The target is the CXXX repeat peptide modification system protein from Dubosiella, possibly just one domain of it: MNIEYALSDEDLEFIKNVFEKKLALEALIKSEGISANLMKDLISTYSQINAEYTNWWSKKIKELNLENSNYELQVDFENKRIVNI

The starting binder is an antibody Fv with heavy and light chains: VH: EVKLVESGGDLVKPGGSLKLSCAASGFDIFDYAMSWVRQTPDKRLEWVATIQPVTGGKYYPDSVKGRFTISRDNAKNTLYLQMSSLKSEDTAMYYCARGPEGDLLAMEYWGQGTTVTVSS VL: DIELTQSPSSLTVTAGEKVTMSCKSSQSFLDSSFGLSSLTWYQQKPGQPPKLLIYWRSLRASGVPDRFTGSGSGRDFTLTISSVQAEDLAVYYCQNYAGNRYTFGAGTKLELK

Predicted structure:
Amino acid sequence: MNIEYALSDEDLEFIKNVFEKKLALEALIKSEGISANLMKDLISTYSQINAEYTNWWSKKIKELNLENSNYELQVDFENKRIVNI
Amino acid sequence: EVKLVESGGDLVKPGGSLKLSCAASGFDIFDYAMSWVRQTPDKRLEWVATIQPVTGGKYYPDSVKGRFTISRDNAKNTLYLQMSSLKSEDTAMYYCARGPEGDLLAMEYWGQGTTVTVSS
Amino acid sequence: DIELTQSPSSLTVTAGEKVTMSCKSSQSFLDSSFGLSSLTWYQQKPGQPPKLLIYWRSLRASGVPDRFTGSGSGRDFTLTISSVQAEDLAVYYCQNYAGNRYTFGAGTKLELK
Repeated sequence: MNIEYALSDEDLEFIKNVFEKKLALEALIKSEGISANLMKDLISTYSQINAEYTNWWSKKIKELNLENSNYELQVDFENKRIVNI
Repeated sequence: EVKLVESGGDLVKPGGSLKLSCAASGFDIFDYAMSWVRQTPDKRLEWVATIQPVTGGKYYPDSVKGRFTISRDNAKNTLYLQMSSLKSEDTAMYYCARGPEGDLLAMEYWGQGTTVTVSS
Repeated sequence: DIELTQSPSSLTVTAGEKVTMSCKSSQSFLDSSFGLSSLTWYQQKPGQPPKLLIYWRSLRASGVPDRFTGSGSGRDFTLTISSVQAEDLAVYYCQNYAGNRYTFGAGTKLELK
């Protein structure tokens, strides 16, 4: 069965902000000359952003009643929907 | 305490099928990248399958793609590996592994493994 | 696909010696075409599963002694043990993550005289 769930503008903005933050952190993490303490802070922040995204997905999966499914879910940015693969 | 316990390893003939289980405790498998990694008799490590946290994206190397399926039952907190069309080169110790919180890049916790032997 | 080449395949040393082992990637980790990639080191003692040692090239996992140091960038990565202890007898594996795939090196076996 195909899953299609329309995303709100707020959802899309949240997702875009998550990806923008991750991209910026990835660039910093790849940089040379970063102190061990700064690297720990960057990795901690990166993990926190991933946890926020995971929490958003958990909420959507509960709304879709898919907690025990084996569906593979993703965002279709072109059509602004959650879909299964 | 995070704990992973694999089971279901057995002796099977080439072309056969087998389903491995990994019972997890101390965390919800739904929230973490969960992987199967095997160690062949020559002690090489080979990644076999990963299911991504929450969204359930599934990834495999070409060597097992189409023959192996990773899945999870979140209610039972159990990870599975369904293997089919088994070959002698699939003979290995199969480990279940969990990634760090918010991280897809490493495998932080490992079980003790279950042995699969594919032989005539 | 990225391949990892570890060298040497084995080392025999005396306790207290400094050891260095290499992990070389077939492609640069600085290449943005693979998305985020990173190098991880595992320690596997006899009869045990692998244990996370170093992640993100250089960060020690919890409980890992200061004598273990990961370094490197691009294609060339190094694990250094500043003063080998008896409990360090193990096989050491590097691992890459890139493009939603994991690749392991063949391992470096560390033995003590």

The site is largely helical. The light chain covers target Glu26, Ile29, Met39, Lys40, Ile43 and Tyr46, while the heavy chain meets Asn50, Thr54, Trp57, Ile61 and a strand at Leu73. Binder residues are marked heavy or light and numbered sequentially along each chain; all others are the target's. Every structure and outcome here is a computed prediction, untested by experiment.

Trial 1. What does light L30Q do in CDR-L1?

Result: Predicted affinity holds steady, and the starting design remains the running best. Leucine grazes target Lys30, and the polar glutamine only adds a faint touch on Glu32.

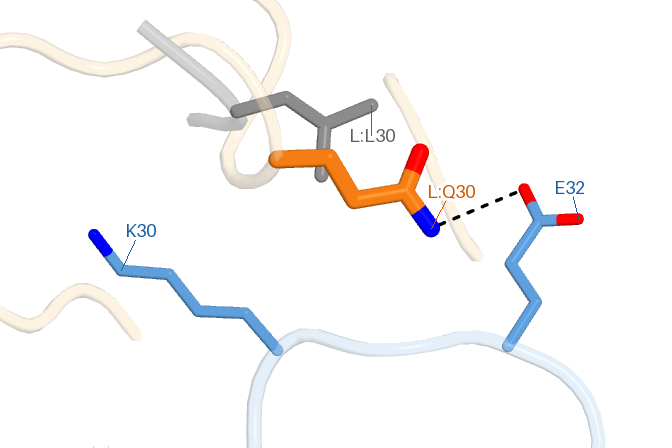
Light L30Q near target Lys30 and Glu32, with the old side chain gray, the new one orange and target residues blue. Each close-up shows one of several predicted models, with close polar atoms joined by dashes; only those that persist from model to model count as bonds in the text.

Trial 2. How do heavy F30H in CDR-H1 and heavy G56H and K58W in CDR-H2 fare together?

Result: The design ranks lower and is dropped. Heavy His56 settles against target Tyr53 and Trp57, but heavy His30 lacks phenylalanine's contact with Ile61, and heavy Trp58 merely brushes Asn70. Heavy Thr55 loses both Trp57 and its backbone hydrogen bond to Leu73, suggesting that the added bulk displaces CDR-H2.

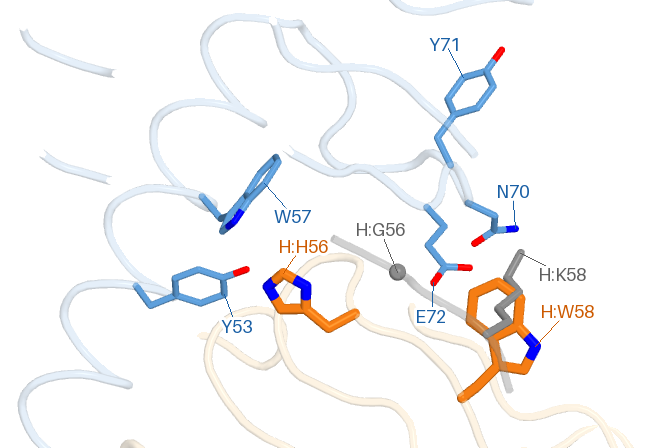
Heavy G56H and K58W with target Tyr53, Trp57, Asn70, Tyr71 and Glu72.

Trial 3. What follows from heavy G57S in CDR-H2 with heavy E101D in CDR-H3?

Result: Computed binding is about the same, so neither is kept. Both positions stay marginal, heavy 57 beside target Glu72 and heavy 101 beside Ser47. Heavy Lys58 gains a backbone hydrogen bond to Glu72, without evident benefit.

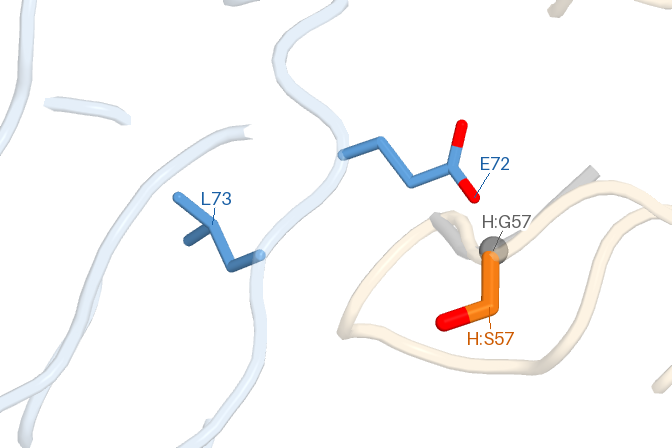
Heavy G57S near target Glu72 and Leu73.

Trial 4. What happens with heavy V54W and G56M, both in CDR-H2?

Result: The ranking hardly moves, and the running best stands. Tryptophan keeps valine's contacts with target Thr54 and Trp57, hydrogen-bonds to Thr54 and extends to Lys22, Asn50 and Tyr53. Methionine reaches Ile61 and Leu73. The contacts do not explain why so much extra packing brings no gain.

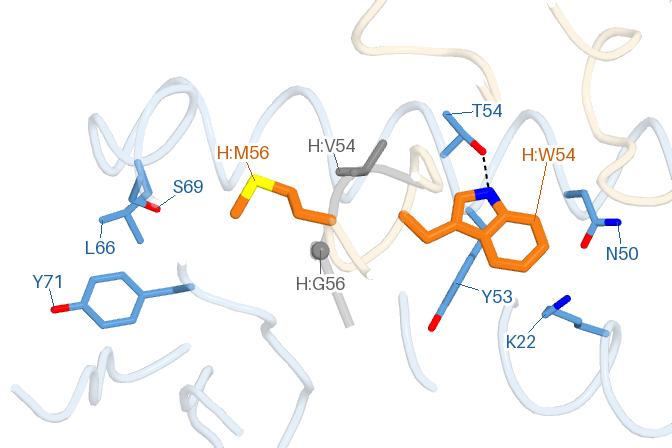
Heavy V54W and G56M with target residues including Lys22, Asn50, Tyr53 and Thr54.

Trial 5. Does light G99N in CDR-L3 matter?

Result: Predicted affinity is essentially unchanged, and glycine stays. Neither residue makes lasting contact with the target.

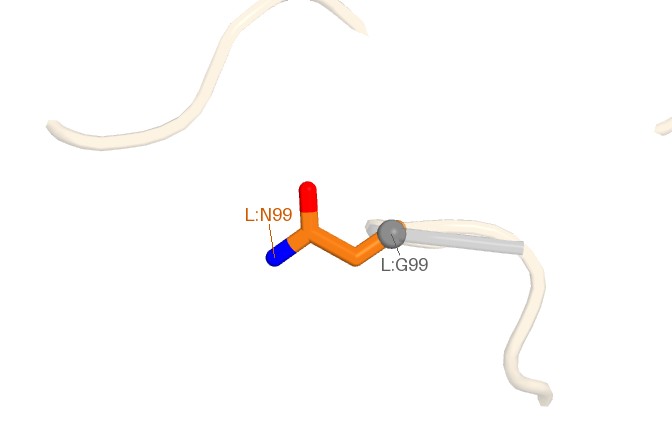
Light G99N, with no target residue close enough to draw.

Trial 6. What is the effect of heavy T55A in CDR-H2?

Result: It performs on a par with the running best in silico and is not kept. Alanine retains the contact with target Trp57 and the backbone hydrogen bond to Leu73, and also nestles against Leu73. Since that bond joins two main chains, threonine's hydroxyl appears dispensable.

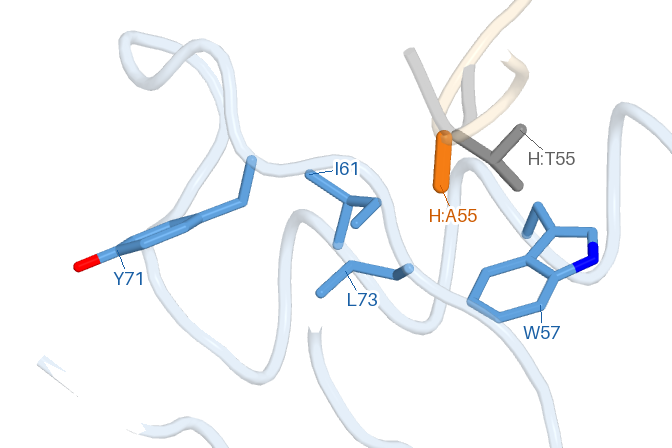
Heavy T55A with target Trp57, Ile61, Tyr71 and Leu73.

Trial 7. How does light S32N fare in CDR-L1?

Result: The design ranks about level, so serine stays. Both small polar residues only skim target Lys30.

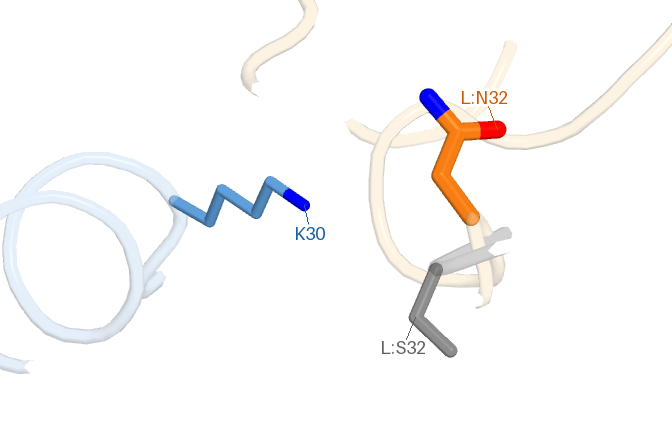
Light S32N beside target Lys30.

Trial 8. What comes of heavy K58R in CDR-H2 with light F29I and L36I in CDR-L1?

Result: Predicted affinity rises, and all three enter the running best. Where lysine only grazed the target, heavy Arg58 hydrogen-bonds to Asn70, including its backbone, as suits a long side chain with several donors. Light 29 still brushes Lys30, and light 36 still rests on Glu26 and Tyr46. Arginine is the likeliest contributor, though it is not tested alone.

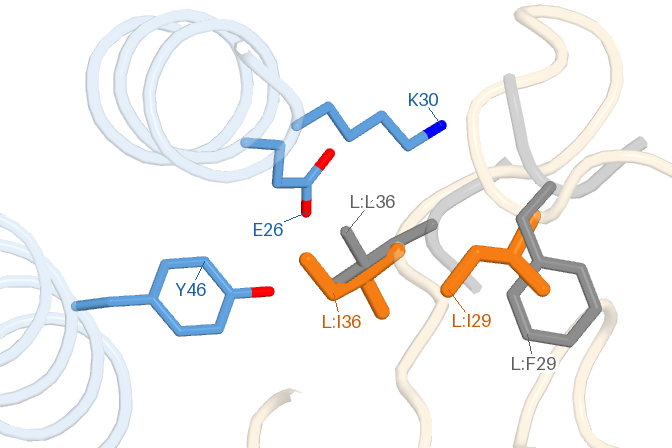
Light L36I and F29I with target Glu26, Lys30 and Tyr46.

Trial 9. What does light S58M do in CDR-L2?

Result: Computed binding goes up, and the mutation is carried forward. Serine had no stable contact, whereas methionine lies against target Ile34, Ala36 and Met39. Its long, flexible, nonpolar side chain probably suits this hydrophobic patch. Light Arg57 also gains a hydrogen bond to the Ser31 backbone, although light Gly35 loses one to Lys30 and heavy Val54 leaves Ile61.

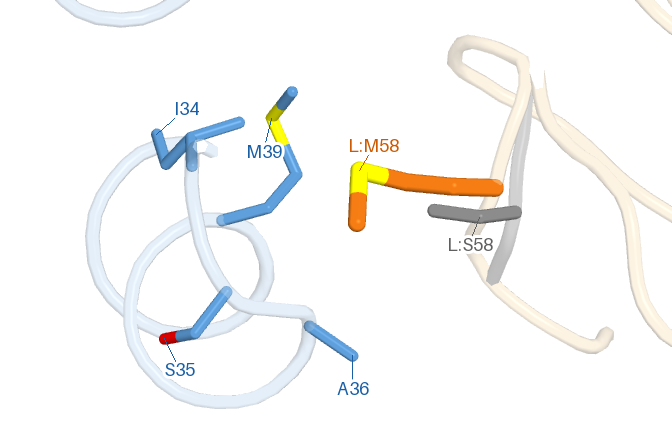
Light S58M with target Ile34, Ser35, Ala36 and Met39.

Trial 10. How do heavy G102A in CDR-H3 and light L59F in CDR-L2 combine?

Result: The pair ranks alongside the running best and is set aside. Alanine keeps the backbone hydrogen bond to target Asn50 and adds packing with Ser47, Asn50 and Ala51. Phenylalanine covers Met39, Lys40 and Ile43, as leucine did. However, light Arg57 loses its bonds to Ile29 and Ser31, and light Met58 loses Ile34, so gains and losses may cancel.

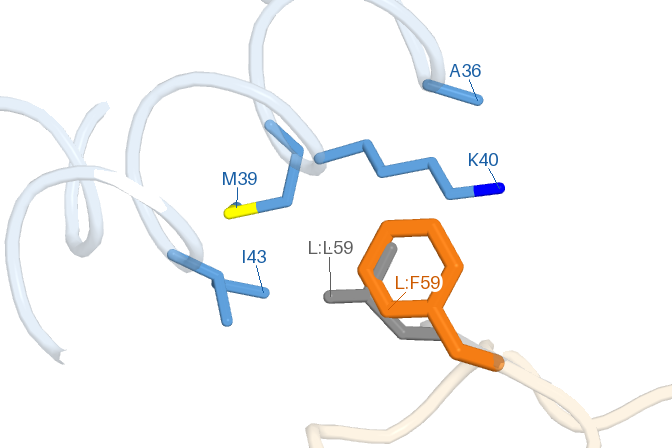
Light L59F with target Ala36, Met39, Lys40 and Ile43.

Trial 11. What about heavy T55S and R58K with light I36L?

Result: This design underperforms in silico and is discarded. Heavy Ser55 keeps its backbone bond to target Leu73 but no longer packs there, while light Leu36 adds Tyr46. At heavy 58, a hydrogen bond to Asn70 and a salt bridge with Glu72 give way to a backbone bond to Glu72. This fits a preference for arginine without isolating it.

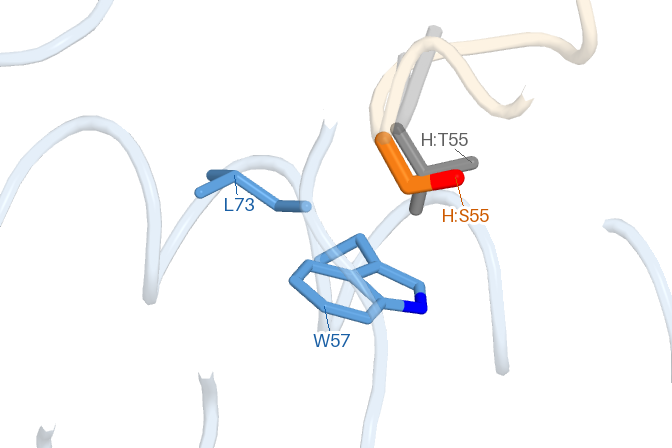
Heavy T55S with target Trp57 and Leu73.

Trial 12. What happens when heavy G56M accompanies heavy G102L?

Result: Predicted affinity falls, and both glycines stay. Methionine now leans on target Asn70. Leucine touches Ser47 but lacks glycine's backbone hydrogen bond to Asn50. That loss is a plausible cause, since alanine kept the bond in a design that held level.

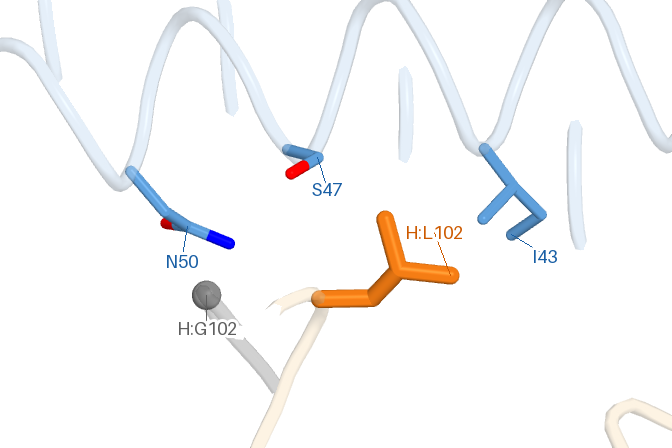
Heavy G102L with target Ile43, Ser47 and Asn50.

Trial 13. How do light L30V and R57Y fare?

Result: Computed binding goes down, so the running best stands. Valine sits against target Lys30, as leucine does in the running best. Tyrosine only grazes Ile29, losing arginine's hydrogen bonds to the Ile29 and Ser31 backbone, and light Met58 slips off Ile34. Those backbone carbonyls probably favor arginine's flexible reach and positive charge.

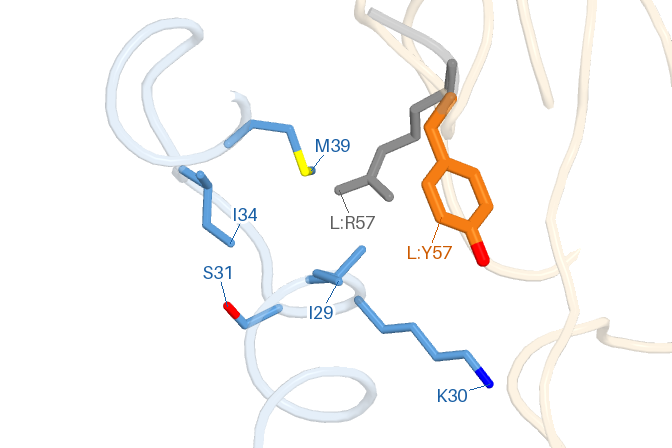
Light R57Y with target Ile29, Lys30, Ser31, Ile34 and Met39.

Trial 14. What follows from heavy F30L with light S32Y?

Result: The pair outperforms the running best in silico, and both are kept. Heavy Leu30 gives up phenylalanine's contact with target Ile61, and light Tyr32 only skims Lys30, so neither explains the gain directly. Heavy Val54 trades Thr54 for Ile61, and framework heavy Ala75 gains a backbone hydrogen bond to Asn68. The heavy chain may settle more favorably.

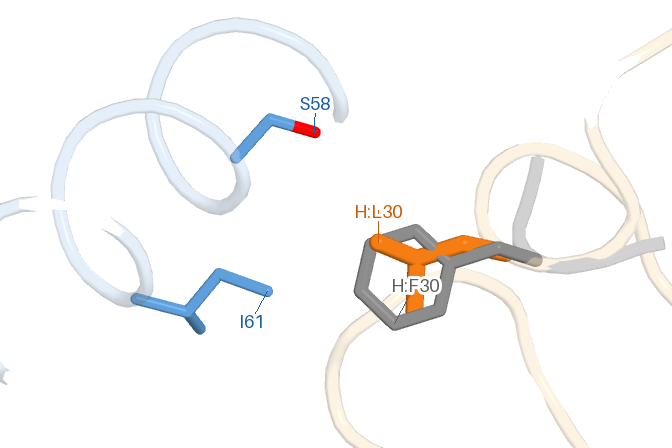
Heavy F30L with target Ser58 and Ile61.

Trial 15. What is the effect of heavy D31S in CDR-H1, heavy R58G and light M58V?

Result: The design ranks lower, and none is kept. All three side chains shrink. Heavy 31 loses its hydrogen bond to target Ser58, and heavy 58 loses its bond to the Asn70 backbone. Light Val58 reaches Met39 but neither Ile34 nor Ala36. Any of these losses could contribute.

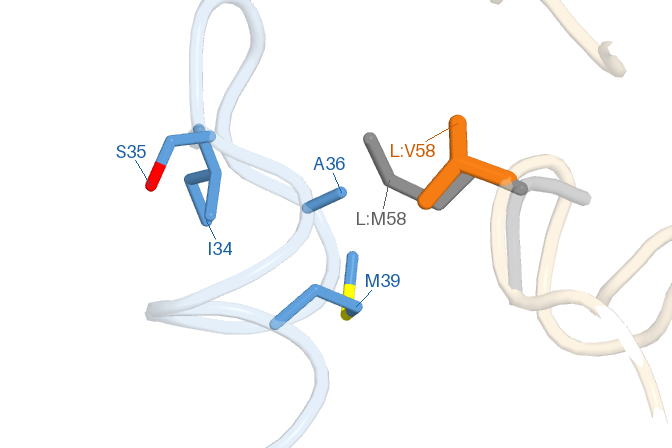
Light M58V with target Ile34, Ser35, Ala36 and Met39.

Trial 16. What does heavy G102P do?

Result: Predicted affinity falls, and glycine stays. Proline presses against target Asn50, but the backbone hydrogen bond disappears, as it did with leucine. Proline has no amide hydrogen to donate and restricts the loop's shape, either of which could explain this. Light Leu59 also shifts from Ile43 to Ala36.

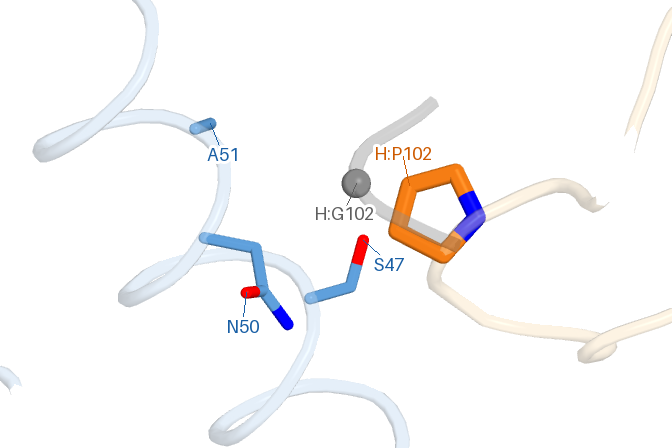
Heavy G102P with target Ser47, Asn50 and Ala51.

The best design comes from trial 14 and carries heavy F30L and K58R with light F29I, S32Y, L36I and S58M. It ranks far above the start, with a confidently predicted interface: VH: EVKLVESGGDLVKPGGSLKLSCAASGFDILDYAMSWVRQTPDKRLEWVATIQPVTGGRYYPDSVKGRFTISRDNAKNTLYLQMSSLKSEDTAMYYCARGPEGDLLAMEYWGQGTTVTVSS VL: DIELTQSPSSLTVTAGEKVTMSCKSSQSILDYSFGISSLTWYQQKPGQPPKLLIYWRMLRASGVPDRFTGSGSGRDFTLTISSVQAEDLAVYYCQNYAGNRYTFGAGTKLELK

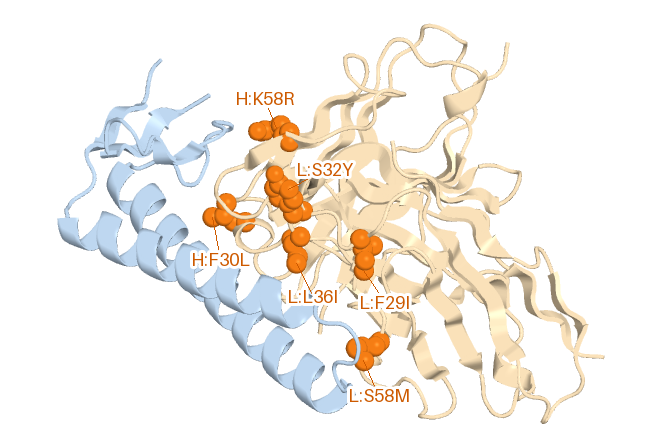
The final complex, with the target pale blue, the binder pale orange and side chains that differ from the start as orange spheres.

Against this target, the predictions favor a hydrophobic CDR-L2 supported by hydrogen bonds. Light Trp56 covers target Ile29, Ile43 and Tyr46, and light Leu59 covers Met39, Lys40 and Ile43. A long nonpolar side chain at light 58 spans Ile34, Ala36 and Met39, and methionine there is the only gain traced to a single mutation. Arginine appears preferred at light 57, for the Ile29 and Ser31 backbone, and at heavy 58, for Asn70.

Elsewhere on the heavy chain, the favored design places Val54 against target Trp57 and Ile61, and Asp31 within hydrogen-bonding reach of Ser58. Threonine or alanine at heavy 55 preserves the backbone bond to Leu73, and glycine or perhaps alanine at heavy 102 preserves the one to Asn50. The predictions argue against proline and probably leucine at heavy 102, against bulk that disrupts these bonds, and against shortening several contacting side chains together. Extra packing alone does not reliably raise predicted affinity.